# Tuning an antibody against a DUF1971 protein

The target is a DUF1971 domain-containing protein from Alphaproteobacteria, possibly one domain of a longer chain.

Target sequence: MPRWPEGLVAYRRSPEFTEDTIPGGLLKAHATKPGVWAKLHVLAGSLRFRDLQNGEELLLSEGVHPQIFPASLHEVEPCGPIRFFVEFYKPQ

Starting antibody Fv: VH: EVQLVESGGGVVQPGGSLRLSCVASGFTFSDNNMNWVRQAPGKGLEWVAFVIGGSSSKYYAESVRGRFTISRDDSKNTVFLQMDSLRPEDTAIYYCAKDIQKDDGYYSVGDFEHWGQGTLVTVSS VL: QSALTQPASVSGSPGQSITISCTGTTSDIGGKDLVSWYQQHPGKAPKAIIFDVSKRPSGISNRFSGSKFGNTASLTISGLQAEDEADYYCAAYARGMRILFGGGTKVTVL

The predicted pose of the binder on its target:
């Protein structure tokens, strides 16, 4: 599995989202800006993660969170009730 | 004032090629996704392709995948559509469109906030 | 042809309200609130009037409103005016990066 560069630091955290509050942009194809990595933290429920470049899908749950690389095109979809947030990272 | 100006349309035979350009102004081009959307004469709209802001990530409609290539040159505020192996059904006005930017941590697609005037591509045998 | 079904035409008199429907499948519309609407006057480029089912871009009159129920999104134009005479297209983001348009609805102001 690809690994993040060393020295990434968290600099921003999204609000906590539910199936009713998730921004439409996350449900569409999207990517982080250049130089921005992200972690997707599921707190309760299940969230489908789809990598749009290679077609792979993951079912995310508590304790399972993908590491998102810059410019990686993806989308997410709730599988019923969900609580999650996004944490953004950049080089020190 | 946001402006999008397409060029490069014309008449071409089936199997031919054309390259469309769209020059943008009035916003930070590198921060915004750019799209091509087409409209056949007297018909509705069909999304063609996009390229994500700040990167070279791209995606294509199934009808054009493998024949069309979208690209961008951020130093010239320009998005391109290279169209190869053209077919009569590709005849349309091709619009350049900018997505709405909703969040400062990522780019997302699909809401075509601003559109150019379009450029006509005619593929006739 | 188009993945989303719209009526071919809708008409109304000045001051009335009209509604345009846009129907797809659960995977096209019903599972997500990702529907937008575009207005196109003859010979002009489309203009965004609604996104995310019901949100208006800046500068769009509150006479335009959107809603969704099940697999059908609706655009309502209240206080119909002559300048509302145009073609209207719905669009949806469907799973797997499929951006779909309806076939368009011609609105006539009588």
């Amino acid at each position: 599995m690809p690994r993040w560069p060393e020295g990434l630091v968290a600099y921003r955290r999204s609000p906590e989202f539910t199936e009713d509050t998730i921004p439409g942009g996350l449900l569409k194809a999207h990517a982080t800006k250049p130089g921005v990595w992200a972690k997707l933290h599921v707190l309760a429920g299940s969230l489908r993660f789809r990598d749009l470049q290679n077609g792979e899908e993951l079912l995310l749950s508590e304790g399972v969170h993908p590491q998102i690389f810059p410019a990686s095109l993806h989308e997410v979809e709730p599988c019923g009730p969900i609580r999650f947030f996004v944490e953004f990272y950049k080089p020190q | 004032e946001v402006q999008l100006v397409e060029s490069g349309g014309g008449v071409v035979q089936p199997g031919g090629s054309l390259r469309l350009s769209c020059v943008a102004s009035g916003f930070t081009f590198s921060d915004n996704n750019m799209n091509w959307v087409r409209q056949a004469p007297g018909k509705g709209l069909e999304w063609v392709a996009f390229v994500i802001g700040g990167s070279s990530s791209k995606y294509y409609a199934e009808s054009v995948r493998g024949r069309f290539t979208i690209s961008r040159d951020d130093s010239k505020n320009t998005v391109f559509l290279q169209m190869d192996s053209l077919r009569p059904e590709d005849t349309a006005i091709y619009y350049c469109a900018k997505d709405i930017q909703k969040d400062d941590g990522y780019y997302s697609v699909g809401d075509f906030e601003h559109w150019g005037q379009g450029t006509l591509v005619t593929v006739s045998s | 042809q188009s993945a989303l079904t719209q009526p071919a035409s809708v008409s109304g008199s000045p001051g009335q309200s009209i509604t345009i429907s846009c129907t797809g499948t659960t995977s096209d519309i019903g599972g997500k609130d990702l529907v937008s609407w575009y207005q196109q006057h003859p010979g002009k480029a489309p203009k965004a009037i609604i996104f995310d089912v019901s949100k208006r871009p800046s500068g769009i009159s509150n006479r335009f409103s959107g809603s969704k129920f099940g697999n059908t999104a609706s655009l309502t134009i209240s206080g119909l005016q002559a300048e509302d005479e145009a073609d209207y297209y719905c669009a949806a983001y469907a799973r797997g990066m499929r951006i779909l348009f309806g076939g368009g609805t011609k609105v006539t102001v009588l």

The site centers on target residues 23–34, flanked by R12, F88 and the stretch from A71 to E77. Numbering runs sequentially along each chain, without an antibody scheme. All structures and binding outcomes here are computed, not measured. Each round edits the parent, the best design so far.

## Round 1

Q: Is heavy-chain I52L with light-chain K32Y predicted to benefit engagement of the target?

A: Yes, and both edits enter the parent. In CDR-H2, the leucine trades contact with target L73 for A31 and A71. In CDR-L1, the lysine bonded to target L27's backbone, whereas tyrosine rests against L27 and hydrogen-bonds to E77. Light-chain R95 also gains backbone bonds to target L27 and V76. Neither edit can be credited alone.

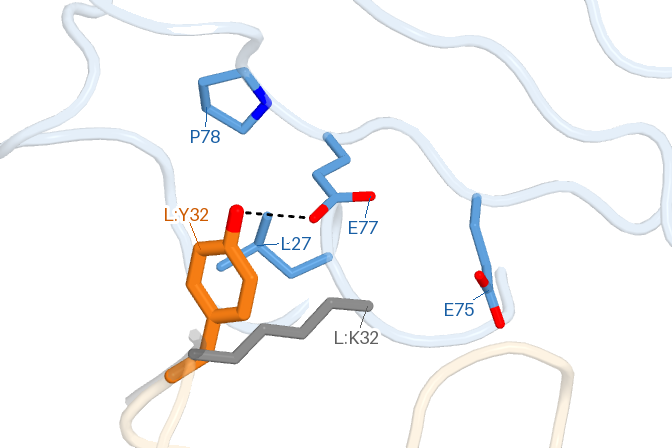
Light-chain K32Y, with the old side chain gray, the new one orange, and target L27, E75, E77 and P78 blue. Each close-up shows one of several predicted models, with close polar atoms joined by dashes; a bond that most other predictions lack is treated as absent in the text.

## Round 2

Q: Does light-chain Y93R/G96L improve predicted recognition of the target?

A: No, recognition worsens greatly, and the parent stays. In CDR-L3, Y93 lay against target K28, A29 and E75, hydrogen-bonding to the latter two, while G96's backbone bonded to E75. The variant cannot be placed reliably, so its contacts offer no explanation.

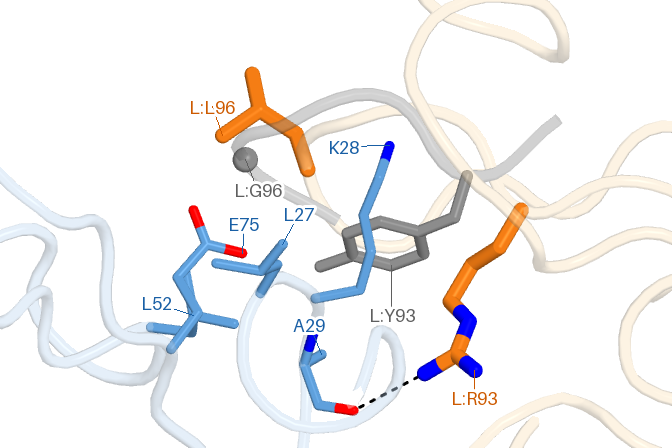
Light-chain Y93R/G96L with target L27, K28, A29, L52 and E75.

## Round 3

Q: Does heavy-chain G105S strengthen or weaken the modelled complex?

A: It strengthens it and is carried forward. This CDR-H3 position keeps its backbone bond to target K33, while serine adds hydrogen bonds to Y11 and R12 and contact with F88. Heavy-chain D31 and Q101 also engage K33. A small hydroxyl side chain apparently reaches polar partners that glycine cannot.

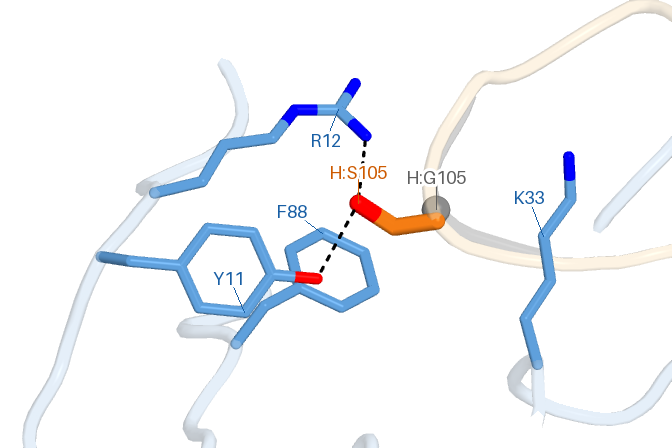
Heavy-chain G105S with target Y11, R12, K33 and F88.

## Round 4

Q: For heavy-chain S105R/Y107V, which way does predicted binding move?

A: Sharply downward, so the parent stands. Arginine loses serine's side-chain hydrogen bonds and puts positive charge beside target R12. Valine keeps the backbone bond to target A31 but, unlike tyrosine, misses P34. Charge repulsion, lost packing or both may be responsible.

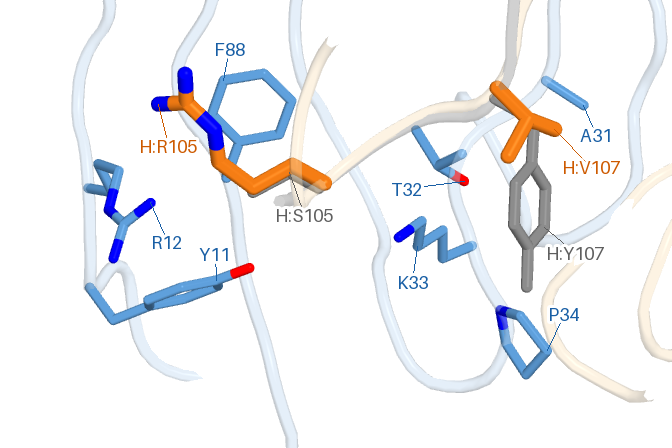
Heavy-chain S105R/Y107V with target Y11, R12, A31, K33, P34 and F88.

## Round 5

Q: Can heavy-chain D31Y be regarded as beneficial in the predictions?

A: No, it is detrimental and is dropped. The CDR-H1 aspartate formed a salt bridge with target K33, whereas tyrosine finds no lasting contact. The negative charge probably matters here.

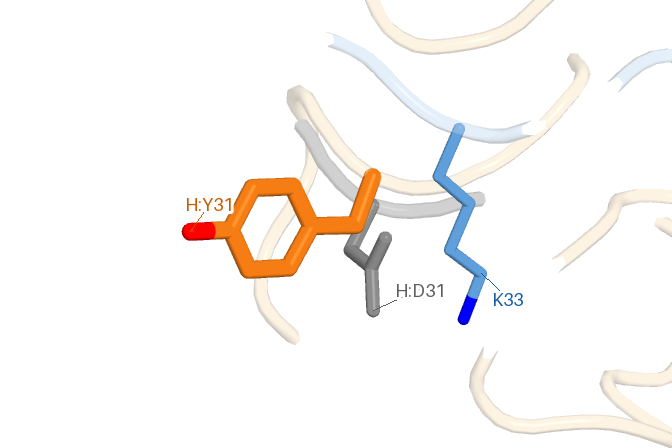
Heavy-chain D31Y with target K33.

## Round 6

Q: Does heavy-chain G54I with light-chain M97F confer better predicted recognition?

A: No, recognition worsens, and neither edit is kept. In CDR-H2, isoleucine presses against target P34, which glycine only grazed. In CDR-L3, phenylalanine touches target A29 but gives up methionine's packing on L52 and backbone bond to E75. Heavy-chain D31 loses its salt bridge too. The new nonpolar contacts seemingly fail to repay these losses.

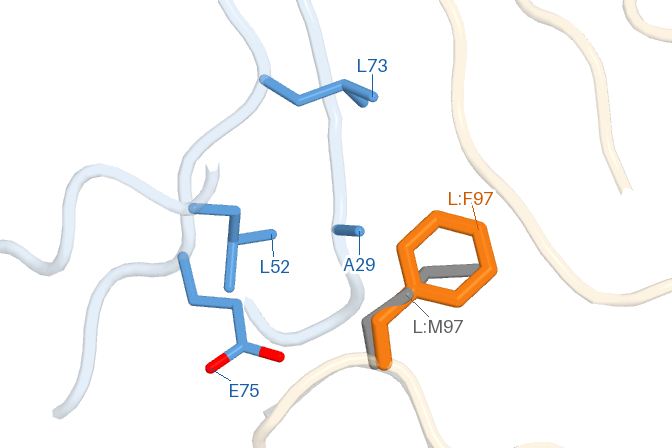
Light-chain M97F with target A29, L52, L73 and E75.

## Round 7

Q: Is heavy-chain S57W/D103N expected to strengthen or weaken the complex?

A: To weaken it greatly, leaving the parent in place. In CDR-H2, tryptophan swaps serine's hydrogen bond to target A71's backbone for packing on Q53. In CDR-H3, neutral asparagine cannot keep aspartate's salt bridge and only brushes target R12. Either loss could contribute.

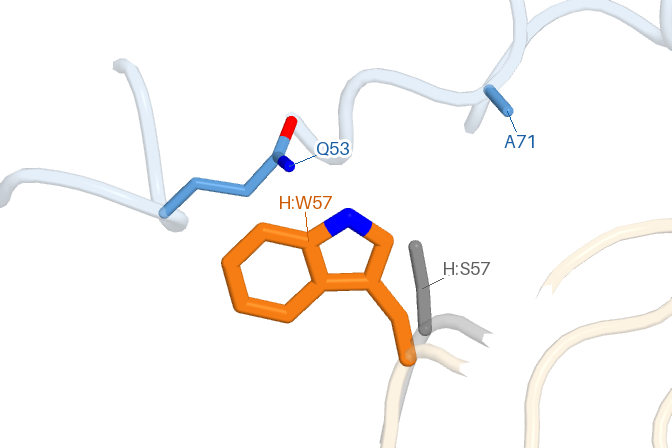
Heavy-chain S57W with target Q53 and A71.

## Round 8

Q: In which direction does heavy-chain Y106H shift computed binding?

A: Downward, so the tyrosine stays. Its ring nestled among target G25, L26, H30, T32 and F88. Histidine holds no stable contact, and heavy-chain D31 and Q101 release target K33. The larger, more hydrophobic ring likely helps seat CDR-H3.

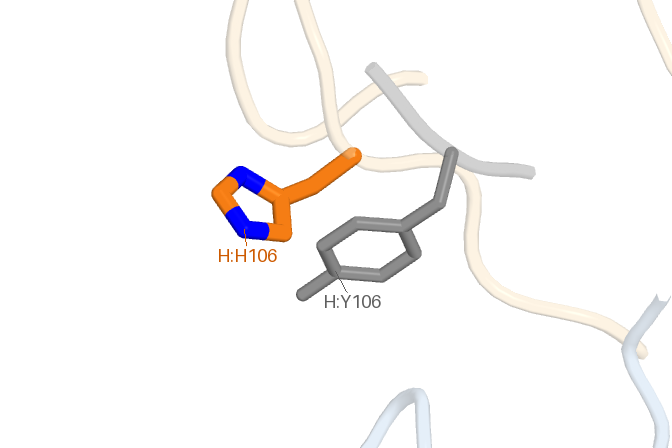
Heavy-chain Y106H, with the old binder laid onto the new pose and no target residue close enough to draw.

## Round 9

Q: Is heavy-chain S105W with light-chain R95Q predicted to be beneficial?

A: No, the pair is highly detrimental and is discarded. Tryptophan leans on target R12 and F88 without serine's side-chain hydrogen bonds. In CDR-L3, glutamine gains a hydrogen bond to target R50 but forfeits arginine's salt bridges to E75 and E77 and its bond to V76's backbone. Bulk at one position and lost charge at the other are both plausible causes.

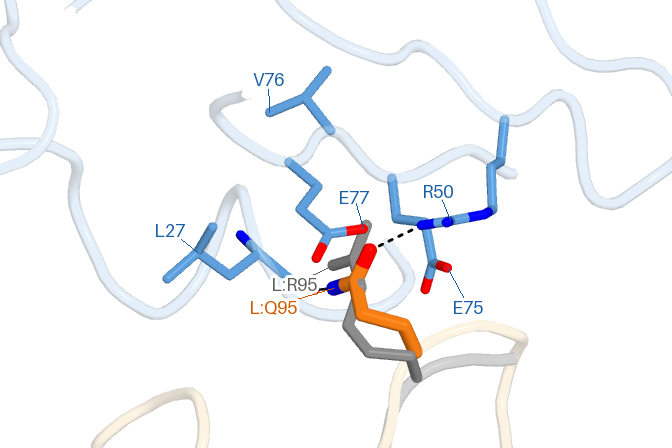
Light-chain R95Q with target L27, R50, E75, V76 and E77.

## Round 10

Q: Does heavy-chain S57T/Q101N improve modelled recognition?

A: Yes, recognition improves, and this becomes the parent. Threonine preserves the hydrogen bond to target A71's backbone, and the shorter CDR-H3 amide still bonds to K33. Heavy-chain K102 no longer sits near the like-charged target K28, which may help, but the edited residues' own contacts do not explain the gain.

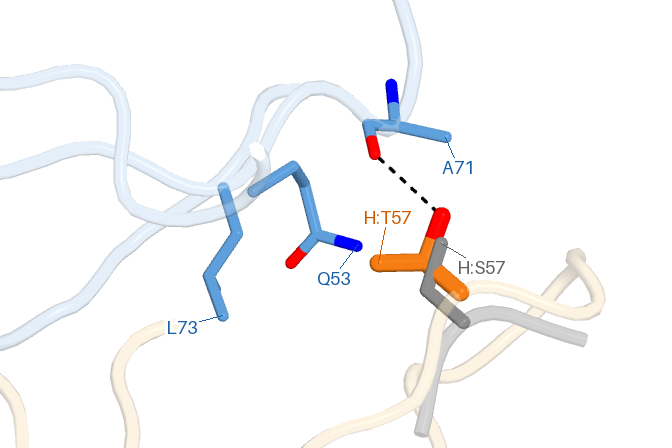
Heavy-chain S57T with target Q53, A71 and L73.

## Round 11

Q: Does heavy-chain T57S/S105G strengthen or weaken the predicted complex?

A: It weakens it, and the parent is retained. Serine bonds to target A71 as threonine did. Glycine keeps the backbone bond to target K33 but loses Y11, R12 and F88. This agrees with round 3, though position 57 may share the cost.

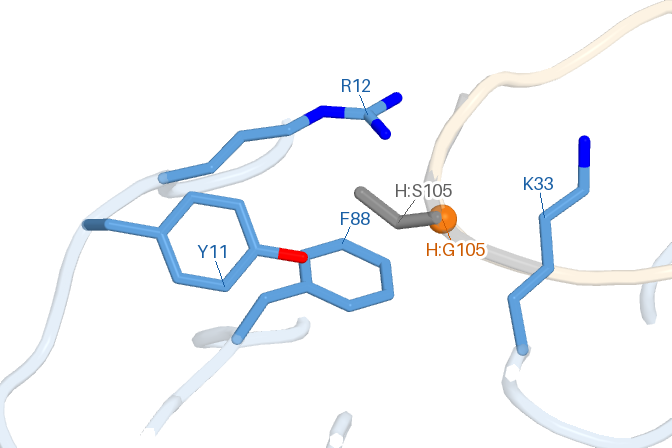
Heavy-chain S105G with target Y11, R12, K33 and F88.

## Round 12

Q: For heavy-chain Y106T with light-chain Y93R, which way does expected binding go?

A: Steeply downward, so both tyrosines remain. Of the target residues around the heavy-chain ring, threonine reaches only F88. The light-chain arginine still contacts target K28 and A29 but loses E75. Both rings may supply a fit that these replacements lack.

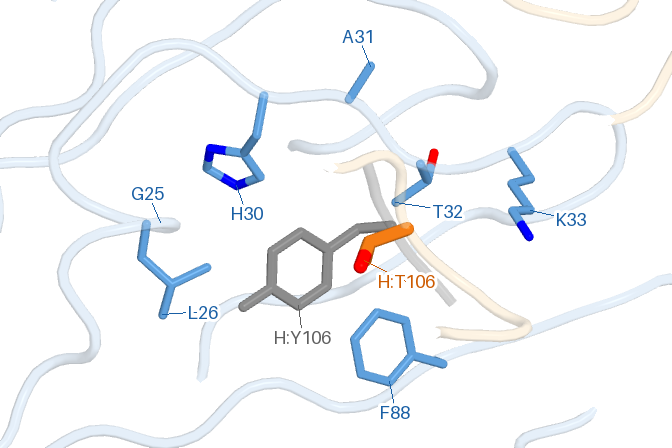
Heavy-chain Y106T with target G25, L26, H30, T32 and F88.

## Round 13

Q: Can light-chain R95K/M97N be regarded as beneficial for modelled engagement?

A: No, it is strongly detrimental and is set aside. Lysine keeps the salt bridge to target E77 but loses E75 and the backbone bonds to L27 and V76. Asparagine still touches target L52, without the backbone bond to E75. Arginine's branched tip may offer more than charge, although the second edit clouds that inference.

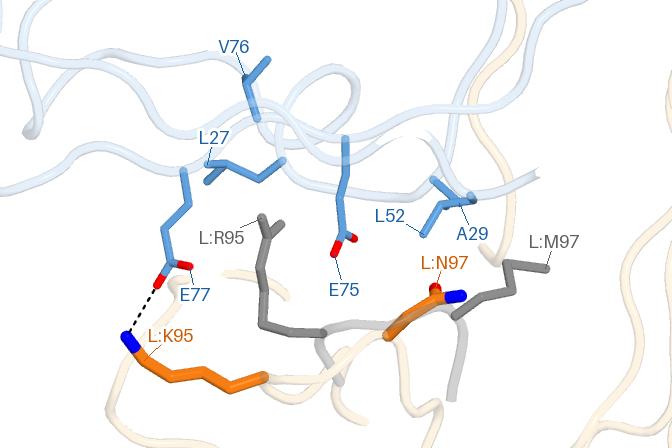
Light-chain R95K/M97N with target L27, L52, E75, V76 and E77.

## Round 14

Q: Does light-chain G96Y confer improved recognition in the predictions?

A: No; recognition is essentially unaffected, and the parent stays. Tyrosine keeps the backbone bond to target E75 and adds hydrogen bonds to R50 and E57. Meanwhile, neighboring light-chain R95 loses its hold on target L27 and E75, so gains and losses may cancel.

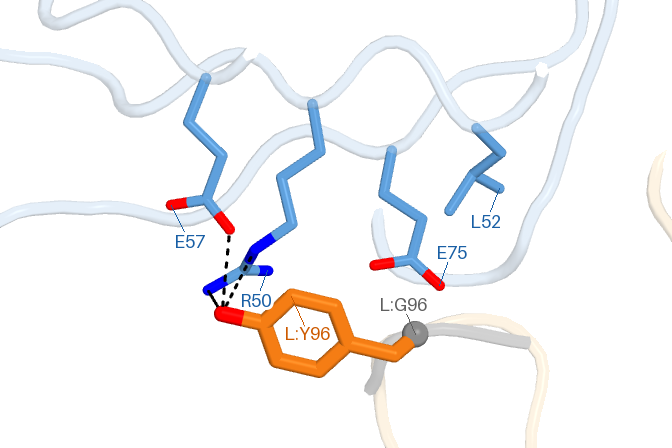
Light-chain G96Y with target R50, L52, E57 and E75.

## Round 15

Q: Does heavy-chain S105G/Y107F strengthen or weaken the computed complex?

A: It weakens it and is not adopted. Phenylalanine reproduces tyrosine's contacts with target A31, K33 and P34, while glycine again gives up Y11, R12 and F88. Losing serine is the likelier cause, though this round does not isolate it.

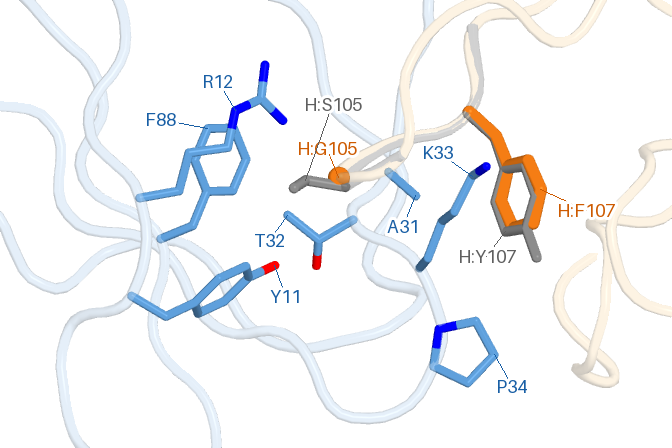
Heavy-chain S105G/Y107F with target Y11, R12, A31, K33, P34 and F88.

## The resulting design

The best design comes from round 10 and carries heavy-chain I52L/S57T/Q101N/G105S and light-chain K32Y. It is predicted to bind far better than the start, with a confidently modelled interface.

Final sequence: VH: EVQLVESGGGVVQPGGSLRLSCVASGFTFSDNNMNWVRQAPGKGLEWVAFVLGGSSTKYYAESVRGRFTISRDDSKNTVFLQMDSLRPEDTAIYYCAKDINKDDSYYSVGDFEHWGQGTLVTVSS VL: QSALTQPASVSGSPGQSITISCTGTTSDIGGYDLVSWYQQHPGKAPKAIIFDVSKRPSGISNRFSGSKFGNTASLTISGLQAEDEADYYCAAYARGMRILFGGGTKVTVL

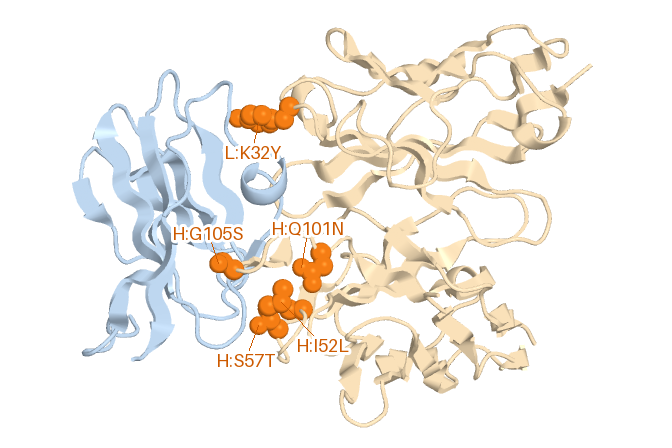
The whole final complex, with the target pale blue, the binder pale orange, and side chains that differ from the start as orange spheres.

## What this target wants

The predictions favor a CDR-H3 whose backbone pairs with target A29, A31 and K33. Single edits give the clearest support to a small hydroxyl at heavy-chain 105, tyrosine at heavy-chain 106, and an acid at heavy-chain 31 facing target K33.

Paired edits suggest keeping heavy-chain D103 against target R12, an aromatic ring at heavy-chain 107, and a small hydrogen-bonding side chain at heavy-chain 57. On the light chain, they favor Y93, R95 and M97 around target E75, with Y32 beside E77. The final model also places heavy-chain L52 against target A31 and A71, heavy-chain N101 against K33, and heavy-chain D111 and light-chain D52 against K28.

The predictions discourage removing salt bridges, shrinking the contacting rings, or putting bulk or positive charge at heavy-chain 105. Extra contacts offer little when they displace existing ones.